The target is a TF-B3 domain-containing protein from Striga, possibly a single domain of it: MPAPLKRFFTVISNPGSRTMRLPLGLVHEYMLLVPLQCTLTTREGRTYEVTIRGNGEWIAFDEGWADFVAAEDIKSEYYLWFDRNSLREFVVTVIEENAVERKPSFLLP

The starting binder is an antibody Fv, numbered sequentially along each chain: VH: QITLKESGPTLVKPTQTLTLTCTFSGFSASKYDIQASWIRQPPGKALEWLASIYEDDEKDYNPSLKSRLTVTKDTSKNQVVLTMTNMDPVDTATYYCARLERRYLDYWGQGTLVTVSS VL: DIQMTQSPSSLSTSVGDRVTITCRASQDVSKYLAWYQQKPGKAPKLLIYDATKLQSGVASRFSGSGSGTDFTFTISSLQPEDVATYFCQQSRRSSDTFGQGTKLEIK

Modelled complex:
């Protein structure tokens, strides 16, 4: 039985970044699998295709990351919590700068 | 609003090393790590990407010039520095720095013409 | 290495005309293509990103289309202030990323 996949947390400092580095503690899990096509899913069920790239020193979300940030309107000082259903499947919780989870988006004011 | 300004020598002799500094102002860059690219343009010719530096201090270099290029940044000074060794007259160009937003260059400096001549 | 080939290299046309510039990538660059405008003596200005998206503050007469290897930039009705050189740029990969440029003039 494989052990449960570790969760991780990050703070968004610059939403204009092309990539997002994953925690160094995860490098060992991905270094032989990169480049790896992955899926980010918000708690509301919106899905995004992203690629993990890297090597034995670092890994990062690369292609697709900036699209996710733009589409979800992720801003500086937001917190993202990642739960992994598999090495390729991530559930992302979006927490605003006030440390409260963002309520589901509605497109009309 | 963000502005970028290139500074450094405008005349360099062959074999010398060029050092250019890009200074960011008008935005609180000290709150965010700087991301930038250096691009050059010989007179009347196409743009040529030289190097990029990312928020996490990772760097990419033009493969044809990689042995001659070094890019660094100093976030406390809002500066990105390009060094290019062994300059040659073919390197005469206007050198630009530009802010890297996601994958694209949304703000550019005005550029500085660097002439390489004996 | 990904080569970007623009055509035409120069173009002369009249105010009000529709202008079309193409860019071909030597490899698949997905949607990661931008268009820049460079007026004489000035730095380039970003017009279109992600192949089709208009940068904030850019006039709606500018548009982009395409994905993969073939991309098109269009000015729906040419204005005098659009005299410039236009460049495409791929940003999927980091090496040698700009097209050679298309110089646009008014007859």
């Amino acid at each position: 039985m494989p052990a449960p996949l570790k969760r991780f947390f990050t703070v968004i400092s610059n939403p204009g970044s092309r990539t997002m580095r994953l925690p160094l503690g995860l490098v060992h899990e991905y270094m032989l699998l990169v480049p790896l096509q992955c899926t980010l899913t918000t708690r509301e069920g919106r899905t995004y295709e992203v690629t993990i790239r890297g090597n034995g020193e670092w890994i990062a979300f690369d292609e697709g990351w900036a699209d996710f940030v733009a589409a979800e309107d992720i801003k500086s000082e937001y917190y993202l919590w990642f739960d992994r259903n598999s090495l390729r499947e991530f559930v992302v919780t979006v927490i605003e700068e006030n440390a409260v989870e963002r309520k589901p988006s509605f497109l009309l004011p | 609003q963000i502005t970028l300004k290139e500074s450094g020598p405008t005349l360099v002799k062959p074999t010398q090393t060029l050092t250019l500094t890009c200074t960011f102002s008008g935005f609180s860059a000290s709150k965010y790590d700087i991301q930038a690219s250096w691009i050059r343009q010989p007179p009347g010719k196409a743009l040529e990407w030289l190097a990029s530096i990312y928020e996490d201090d990772e760097k990419d270099y033009n493969p044809s010039l990689k042995s001659r290029l070094t890019v660094t940044k100093d976030t406390s000074k809002n500066q990105v520095v390009l060094t290019m060794t062994n300059m040659d007259p073919v390197d005469t160009a206007t050198y630009y720095c530009a802010r890297l937003e996601r994958r694209y260059l949304d703000y550019w400096g005005q550029g500085t013409l660097v002439t390489v001549s004996s | 290495d990904i080569q970007m080939t623009q055509s035409p290299s120069s173009l002369s046309t009249s105010v009000g005309d529709r202008v079309t510039i193409t860019c071909r990538a030597s490899q698949d660059v997905s949607k990661y293509l931008a268009w820049y405008q460079q007026k004489p003596g000035k730095a380039p200005k970003l017009l279109i990103y992600d192949a089709t998206k208009l940068q904030s503050g850019v006039a709606s007469r500018f548009s982009g289309s395409g994905s993969g290897t073939d991309f098109t930039f269009t000015i729906s009705s040419l204005q005098p202030e659009d005299v410039a050189t236009y460049f495409c740029q791929q940003s999927r990969r980091s090496s040698d990323t700009f097209g050679q440029g298309t110089k646009l003039e008014i007859k």

The structures and binding effects described here may be plausible, but all are computed and none is measured.

Trial 1 makes the swap H:R103Y in CDR-H3 (H: and L: mark the heavy and light chains, and target residues have no prefix). The starting Fv cannot be placed reliably on the target, so H:Arg103 has no contacts we can trust. The variant is expected to be a much stronger binder and becomes the current lead. H:Tyr103 lies against Arg18, Ala66 and Asp67, and hydrogen bonds to Asp67 and the backbone of Gly64 and Ala66. A neutral ring probably suits the space beside Arg18 better than another positive charge, while offering a hydroxyl to the start of the helix.

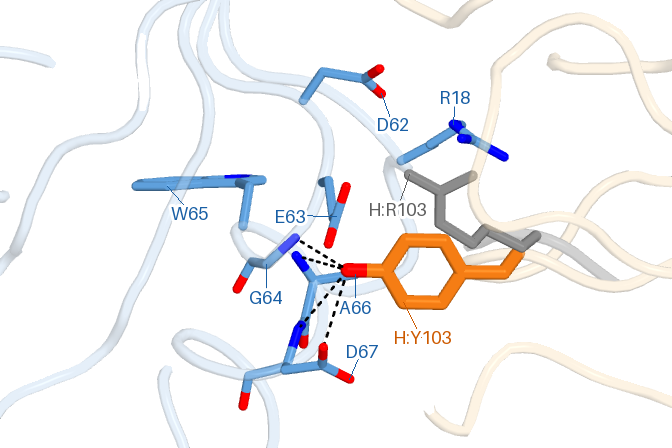
H:R103Y near Arg18, Gly64, Ala66 and Asp67, with the old side chain gray, the new one orange and target residues blue. Throughout, dashed lines are the polar contacts of just the one model drawn; the discussion ignores those that don't recur across predictions.

Trial 2 combines H:L100I/L:S94R, in CDR-H3 and CDR-L3. H:Leu100 only grazes Arg18, and L:Ser94 grazes Arg18 and Arg53. The pair scores above the current lead, and both swaps are kept. H:Ile100 just brushes Gly16, whereas L:Arg94 rests against Arg53 and forms a salt bridge with Asp62, despite the nearby positive charges of Arg18 and Arg53. H:Glu58 also shifts its salt bridge from Arg21 to Arg53, taking over from H:Asp60. The Asp62 bridge could explain the gain, but neither swap is tested alone.

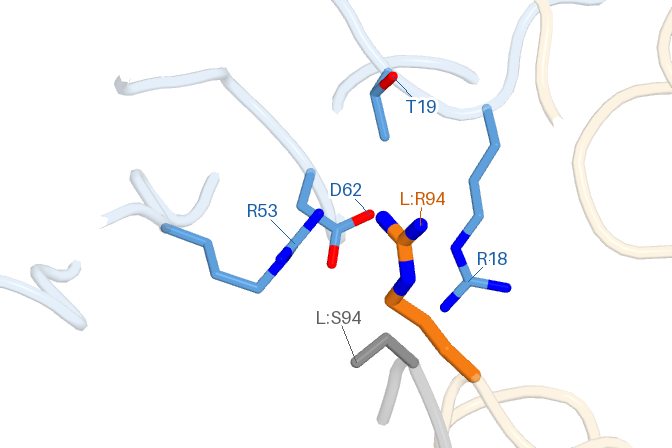
L:S94R with Arg18, Arg53 and Asp62.

In trial 3, L:R92E reverses a charge in CDR-L3, where L:Arg92 packs and pairs with Glu63 and hydrogen bonds through its backbone to Arg18. This design scores far below the current lead. No dependable binding mode remains, presumably because an attraction to Glu63 has become a repulsion.

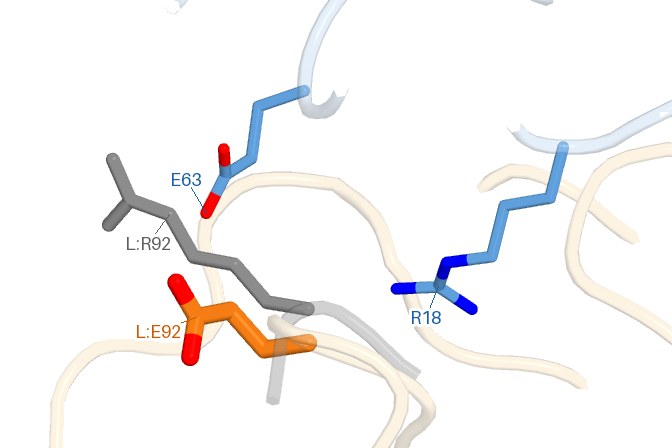
L:R92E with Arg18 and Glu63.

Trial 4, H:Y103D, replaces the ring that touches Arg18, Ala66 and Asp67 and hydrogen bonds to Gly64 and Asp67. A much weaker binder is expected. Again the Fv has no clear placement. Aspartate is probably too short to stand in for the ring, and it brings negative charge toward an acidic stretch.

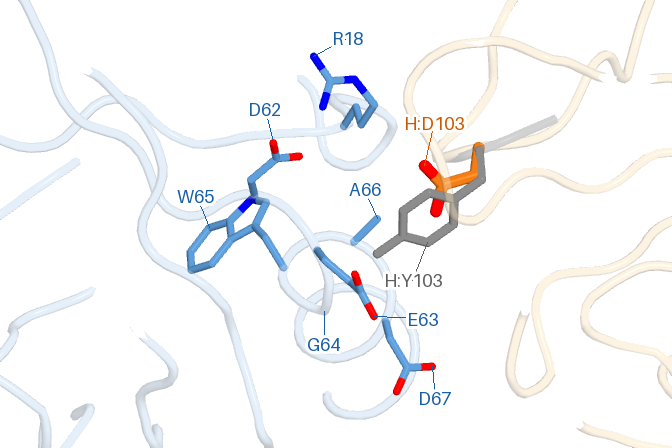
H:Y103D with Arg18 and the stretch from Asp62 to Asp67.

Trial 5 changes two CDR-H3 residues, H:E101Y/H:Y103R. H:Glu101 hardly reaches Gly16, while H:Tyr103 spans Arg18 and the helix. The combination scores far below the current lead. H:Tyr101 settles on Gly16, but H:Arg103 keeps only its contact with the like-charged Arg18, and H:Glu58 switches back from Arg53 to Arg21. Given trial 1, the lost tyrosine is the likelier culprit.

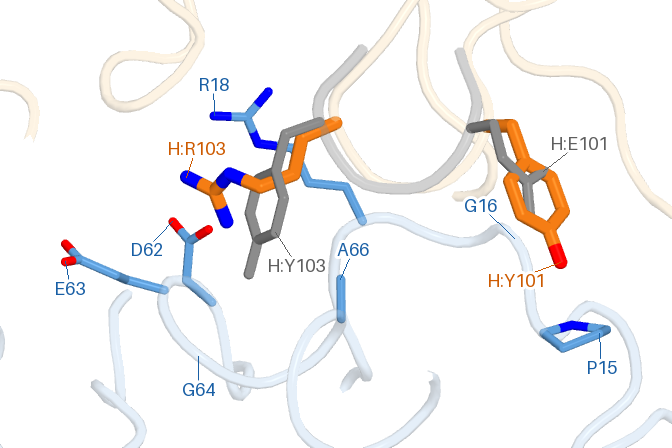
H:E101Y/H:Y103R with Pro15, Gly16, Arg18 and Ala66.

Trial 6 moves to CDR-H2 with H:D56E, lengthening an acid that sits against Arg21 in a salt bridge. The variant scores about level, and the current lead stays. H:Glu56 still touches Arg21 but drops the bridge, and H:Glu55 trades a hydrogen bond to Ser17 for one to Asn14. This particular ion pair seems to count for little.

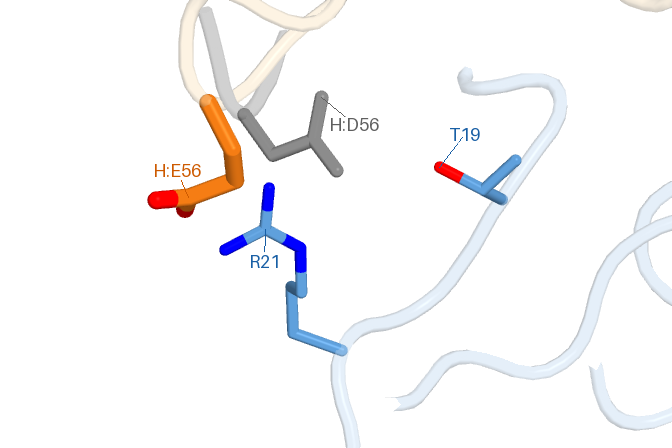
H:D56E with Thr19 and Arg21.

With H:Y103T, trial 7 puts a small hydroxyl side chain in place of the tyrosine bonded to Gly64 and Asp67. It is expected to be a weaker binder than the current lead. H:Thr103 contacts only Arg18, suggesting that a hydroxyl is little use here unless it can reach the helix.

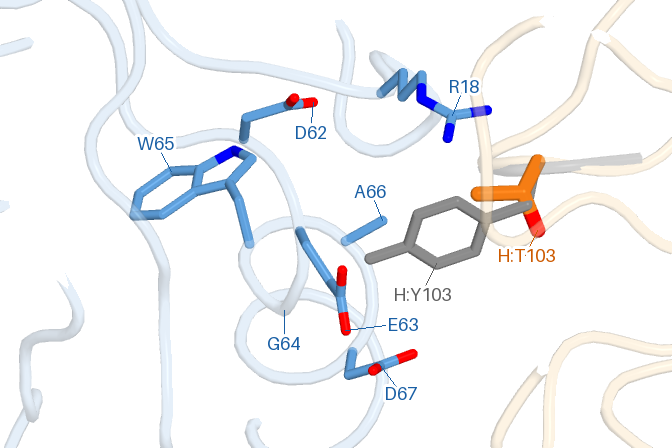
H:Y103T with Arg18, Gly64, Ala66 and Asp67.

Trial 8 takes H:E101Y alone, replacing the glutamate that skims Gly16. It scores above the current lead and is carried forward. H:Tyr101 lies on Gly16, and its neighbour H:Arg102 gains a hydrogen bond to the Pro15 backbone. Glycine leaves the main chain exposed, which plausibly gives a ring a good surface to cover. The result also points to H:Y103R as the harmful half of trial 5.

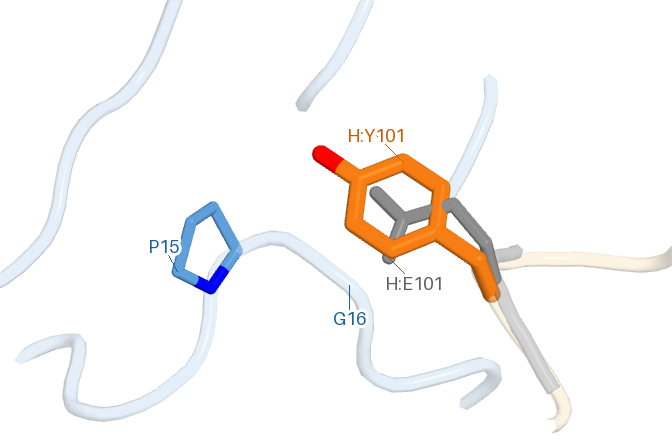
H:E101Y with Pro15 and Gly16.

Trial 9 is H:E55D/H:Y103R. In CDR-H2, H:Glu55 hydrogen bonds to Ser13 and Ser17 and touches Asn14, while H:Tyr103 holds Arg18 and the helix. Together the swaps score below the current lead. H:Asp55 bonds to Asn14 and Ser17. H:Arg103, close beside Arg18, finds a salt bridge with Asp62, but L:Arg94 loses its own to that residue. Exchanging one bridge for another apparently cannot repay the lost helix contacts.

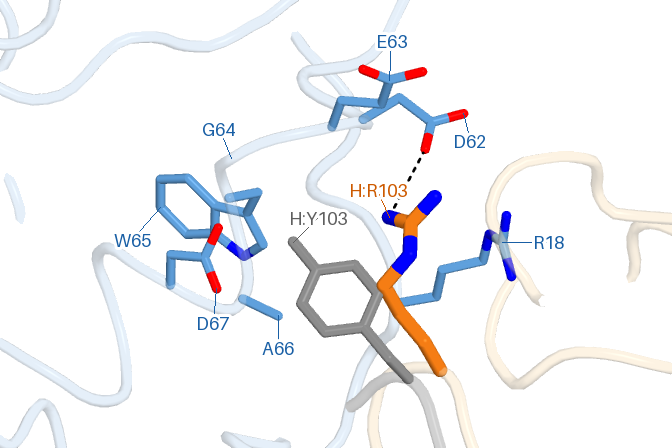
H:Y103R with Arg18, Asp62 and Asp67.

Trial 10, H:Y101H, shrinks the ring that covers Gly16. Predicted binding is essentially unchanged, and the tyrosine stays. H:His101 makes only glancing contact with Gly16, much as glutamate did. Close packing therefore cannot be the whole explanation for trial 8, and removing the negative charge may matter as much.

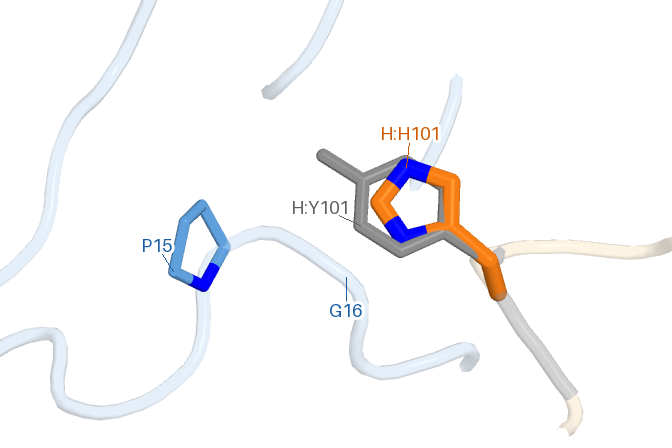
H:Y101H with Pro15 and Gly16.

In trial 11, L:S91G removes the side chain of a CDR-L3 serine whose backbone hydrogen bonds to Arg18. It scores on a par with the current lead and is not adopted. L:Gly91 makes the same bond, as one might expect of a main-chain contact.

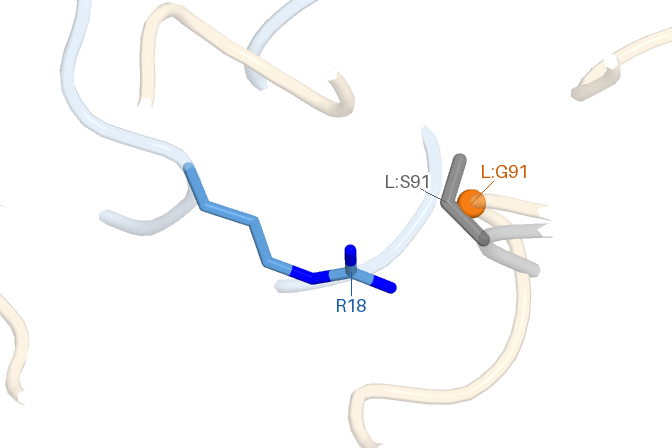
L:S91G with Arg18.

Trial 12 turns to CDR-H1 with H:Y32D, where the tyrosine lies along Ser13, Asn14 and Pro15. Neither a stronger nor a weaker binder is expected, so the current lead stands. H:Asp32 merely brushes Asn14, while H:Gln35 picks up contact with Ser17. Either the ring contributes little or the new contact makes up for it.

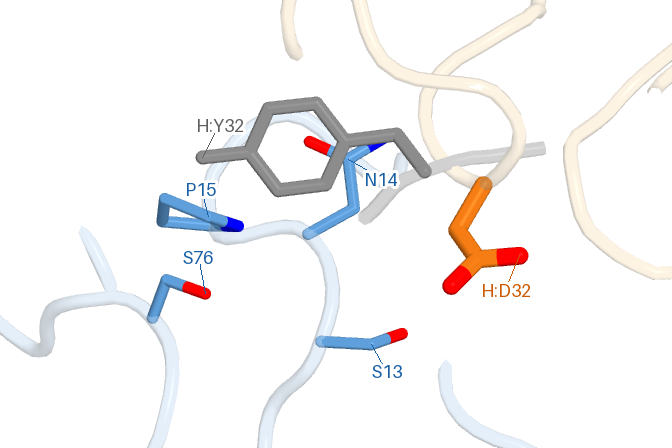
H:Y32D with Ser13, Asn14, Pro15 and Ser76.

Trial 13, H:Y103W, enlarges the ring lodged against Arg18, Ala66 and Asp67. The design scores far below the current lead. H:Trp103 keeps Arg18 but lies toward Asp62 and Glu63, with neither of the tyrosine's hydrogen bonds, and H:Glu58 leaves Arg53 and Trp58 for Arg21. Aromatic character alone seems insufficient, and the extra bulk may shift the wider interface.

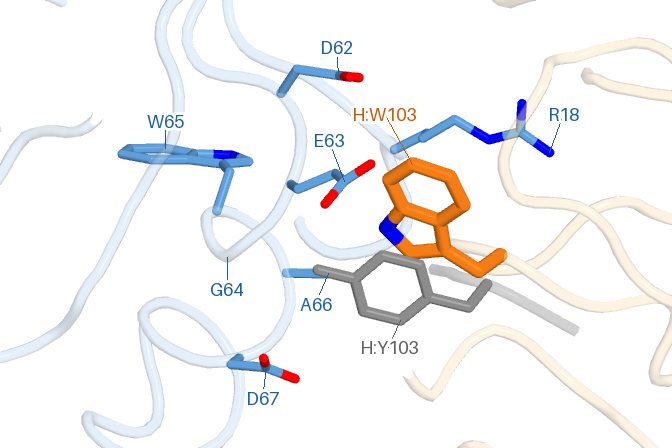
H:Y103W with Arg18, Asp62, Glu63 and Asp67.

Trial 14 repeats H:Y103D, now with H:Tyr101 present, again removing the ring between Arg18 and the helix. The variant is expected to be a far weaker binder than the current lead. This time the complex can be modelled, and it puts H:Asp103 near Asp67 with no packing, which supports the repulsion suspected earlier. The hydrogen bonds from H:Glu55 to Ser13 and from L:Arg92 to Arg18 also disappear.

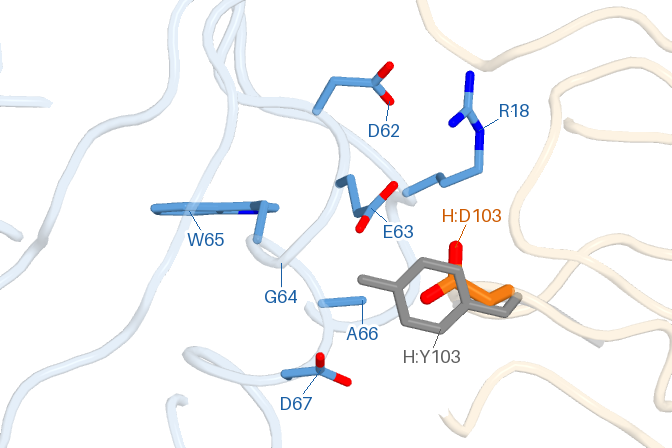
H:Y103D with Arg18, Gly64, Ala66 and Asp67.

Trial 15 uses H:Y103H to set a smaller polar ring where tyrosine bonds to Gly64 and Asp67. It scores below the current lead. Like threonine, H:His103 touches only Arg18, probably for lack of reach, and the salt bridge from L:Arg94 to Asp62 is lost too.

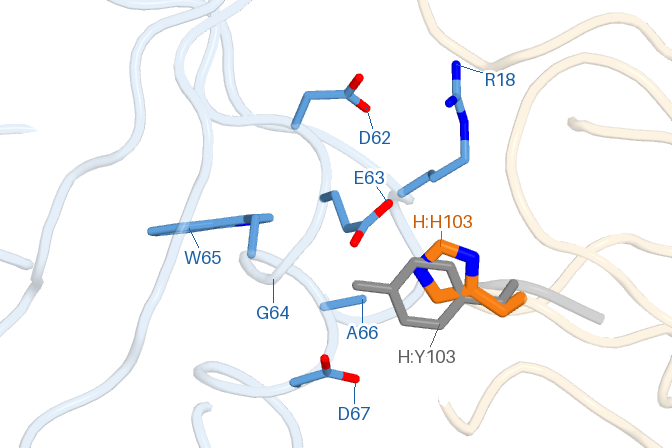
H:Y103H with Arg18, Asp62, Gly64 and Asp67.

Trial 16, H:I100L/H:Y103R, restores two starting residues. H:Ile100 has only a light contact with Gly16, whereas H:Tyr103 engages Arg18, Gly64, Ala66 and Asp67. The expected result is a much weaker binder. H:Leu100 brushes Gly16 just as isoleucine did, H:Arg103 meets only the positive Arg18, and L:Arg94 lets go of Asp62. Position 103 probably accounts for most of the drop, though this trial does not separate the swaps.

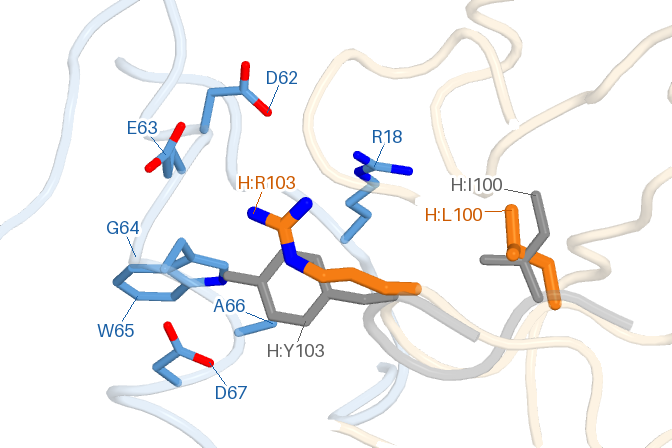
H:I100L/H:Y103R with Arg18 and the stretch from Asp62 to Asp67.

Trial 17 makes H:E55D by itself, shortening the acid that bonds to Ser13 and Ser17 and leans on Asn14. It scores above the current lead and takes its place. H:Asp55 hydrogen bonds to Asn14 and Ser17 and sits against Ser17. With the charge unchanged, the shorter, less flexible side chain may simply fit this loop better, a benefit that H:Y103R apparently masks in trial 9.

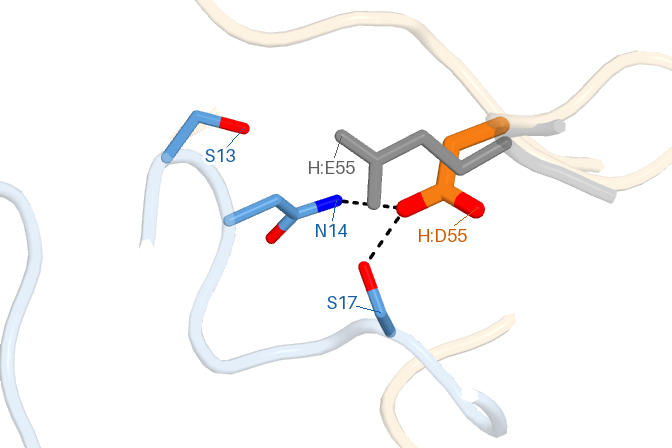
H:E55D with Ser13, Asn14 and Ser17.

The best design of the series carries H:E55D/H:L100I/H:E101Y/H:R103Y/L:S94R, has a confidently modelled interface, and is expected to be a much stronger binder than the start: VH: QITLKESGPTLVKPTQTLTLTCTFSGFSASKYDIQASWIRQPPGKALEWLASIYDDDEKDYNPSLKSRLTVTKDTSKNQVVLTMTNMDPVDTATYYCARIYRYYLDYWGQGTLVTVSS VL: DIQMTQSPSSLSTSVGDRVTITCRASQDVSKYLAWYQQKPGKAPKLLIYDATKLQSGVASRFSGSGSGTDFTFTISSLQPEDVATYFCQQSRRRSDTFGQGTKLEIK

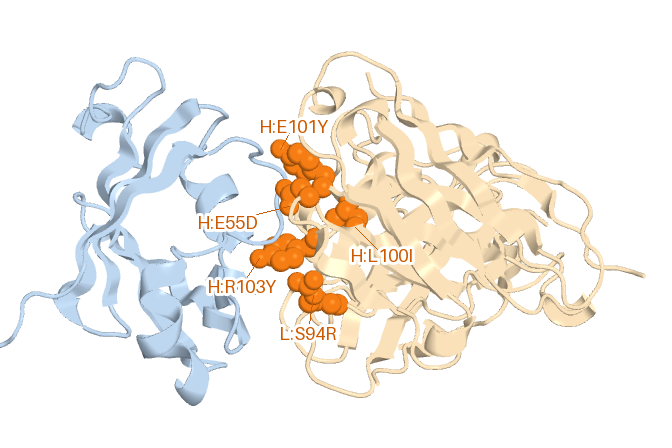
The whole final complex, with the target pale blue, the binder pale orange and side chains that differ from the start as orange spheres.

The predictions favor a binder that holds both the target's Ser13 to Arg21 loop and its acidic Asp62 to Asp67 stretch. Above all they favor tyrosine at H:103, which lies against Arg18 while hydrogen bonding to Gly64 and Asp67. Arginine, aspartate, threonine, histidine and tryptophan all fare worse there. In CDR-L3 they favor L:Arg92 opposite Glu63 and, less certainly because it arrives with H:Ile100, L:Arg94 opposite Asp62. Along the loop, they prefer a short acid at H:55 for Asn14 and Ser17, and tyrosine or histidine over glutamate at H:101 beside Gly16.

Positions H:32, H:56 and L:91 each tolerate the one swap tried, so a visible contact is not always an important one. The changes to avoid are an acid at L:92 facing Glu63, either charge at H:103, and any replacement there that gives up the tyrosine's reach and hydrogen bonds.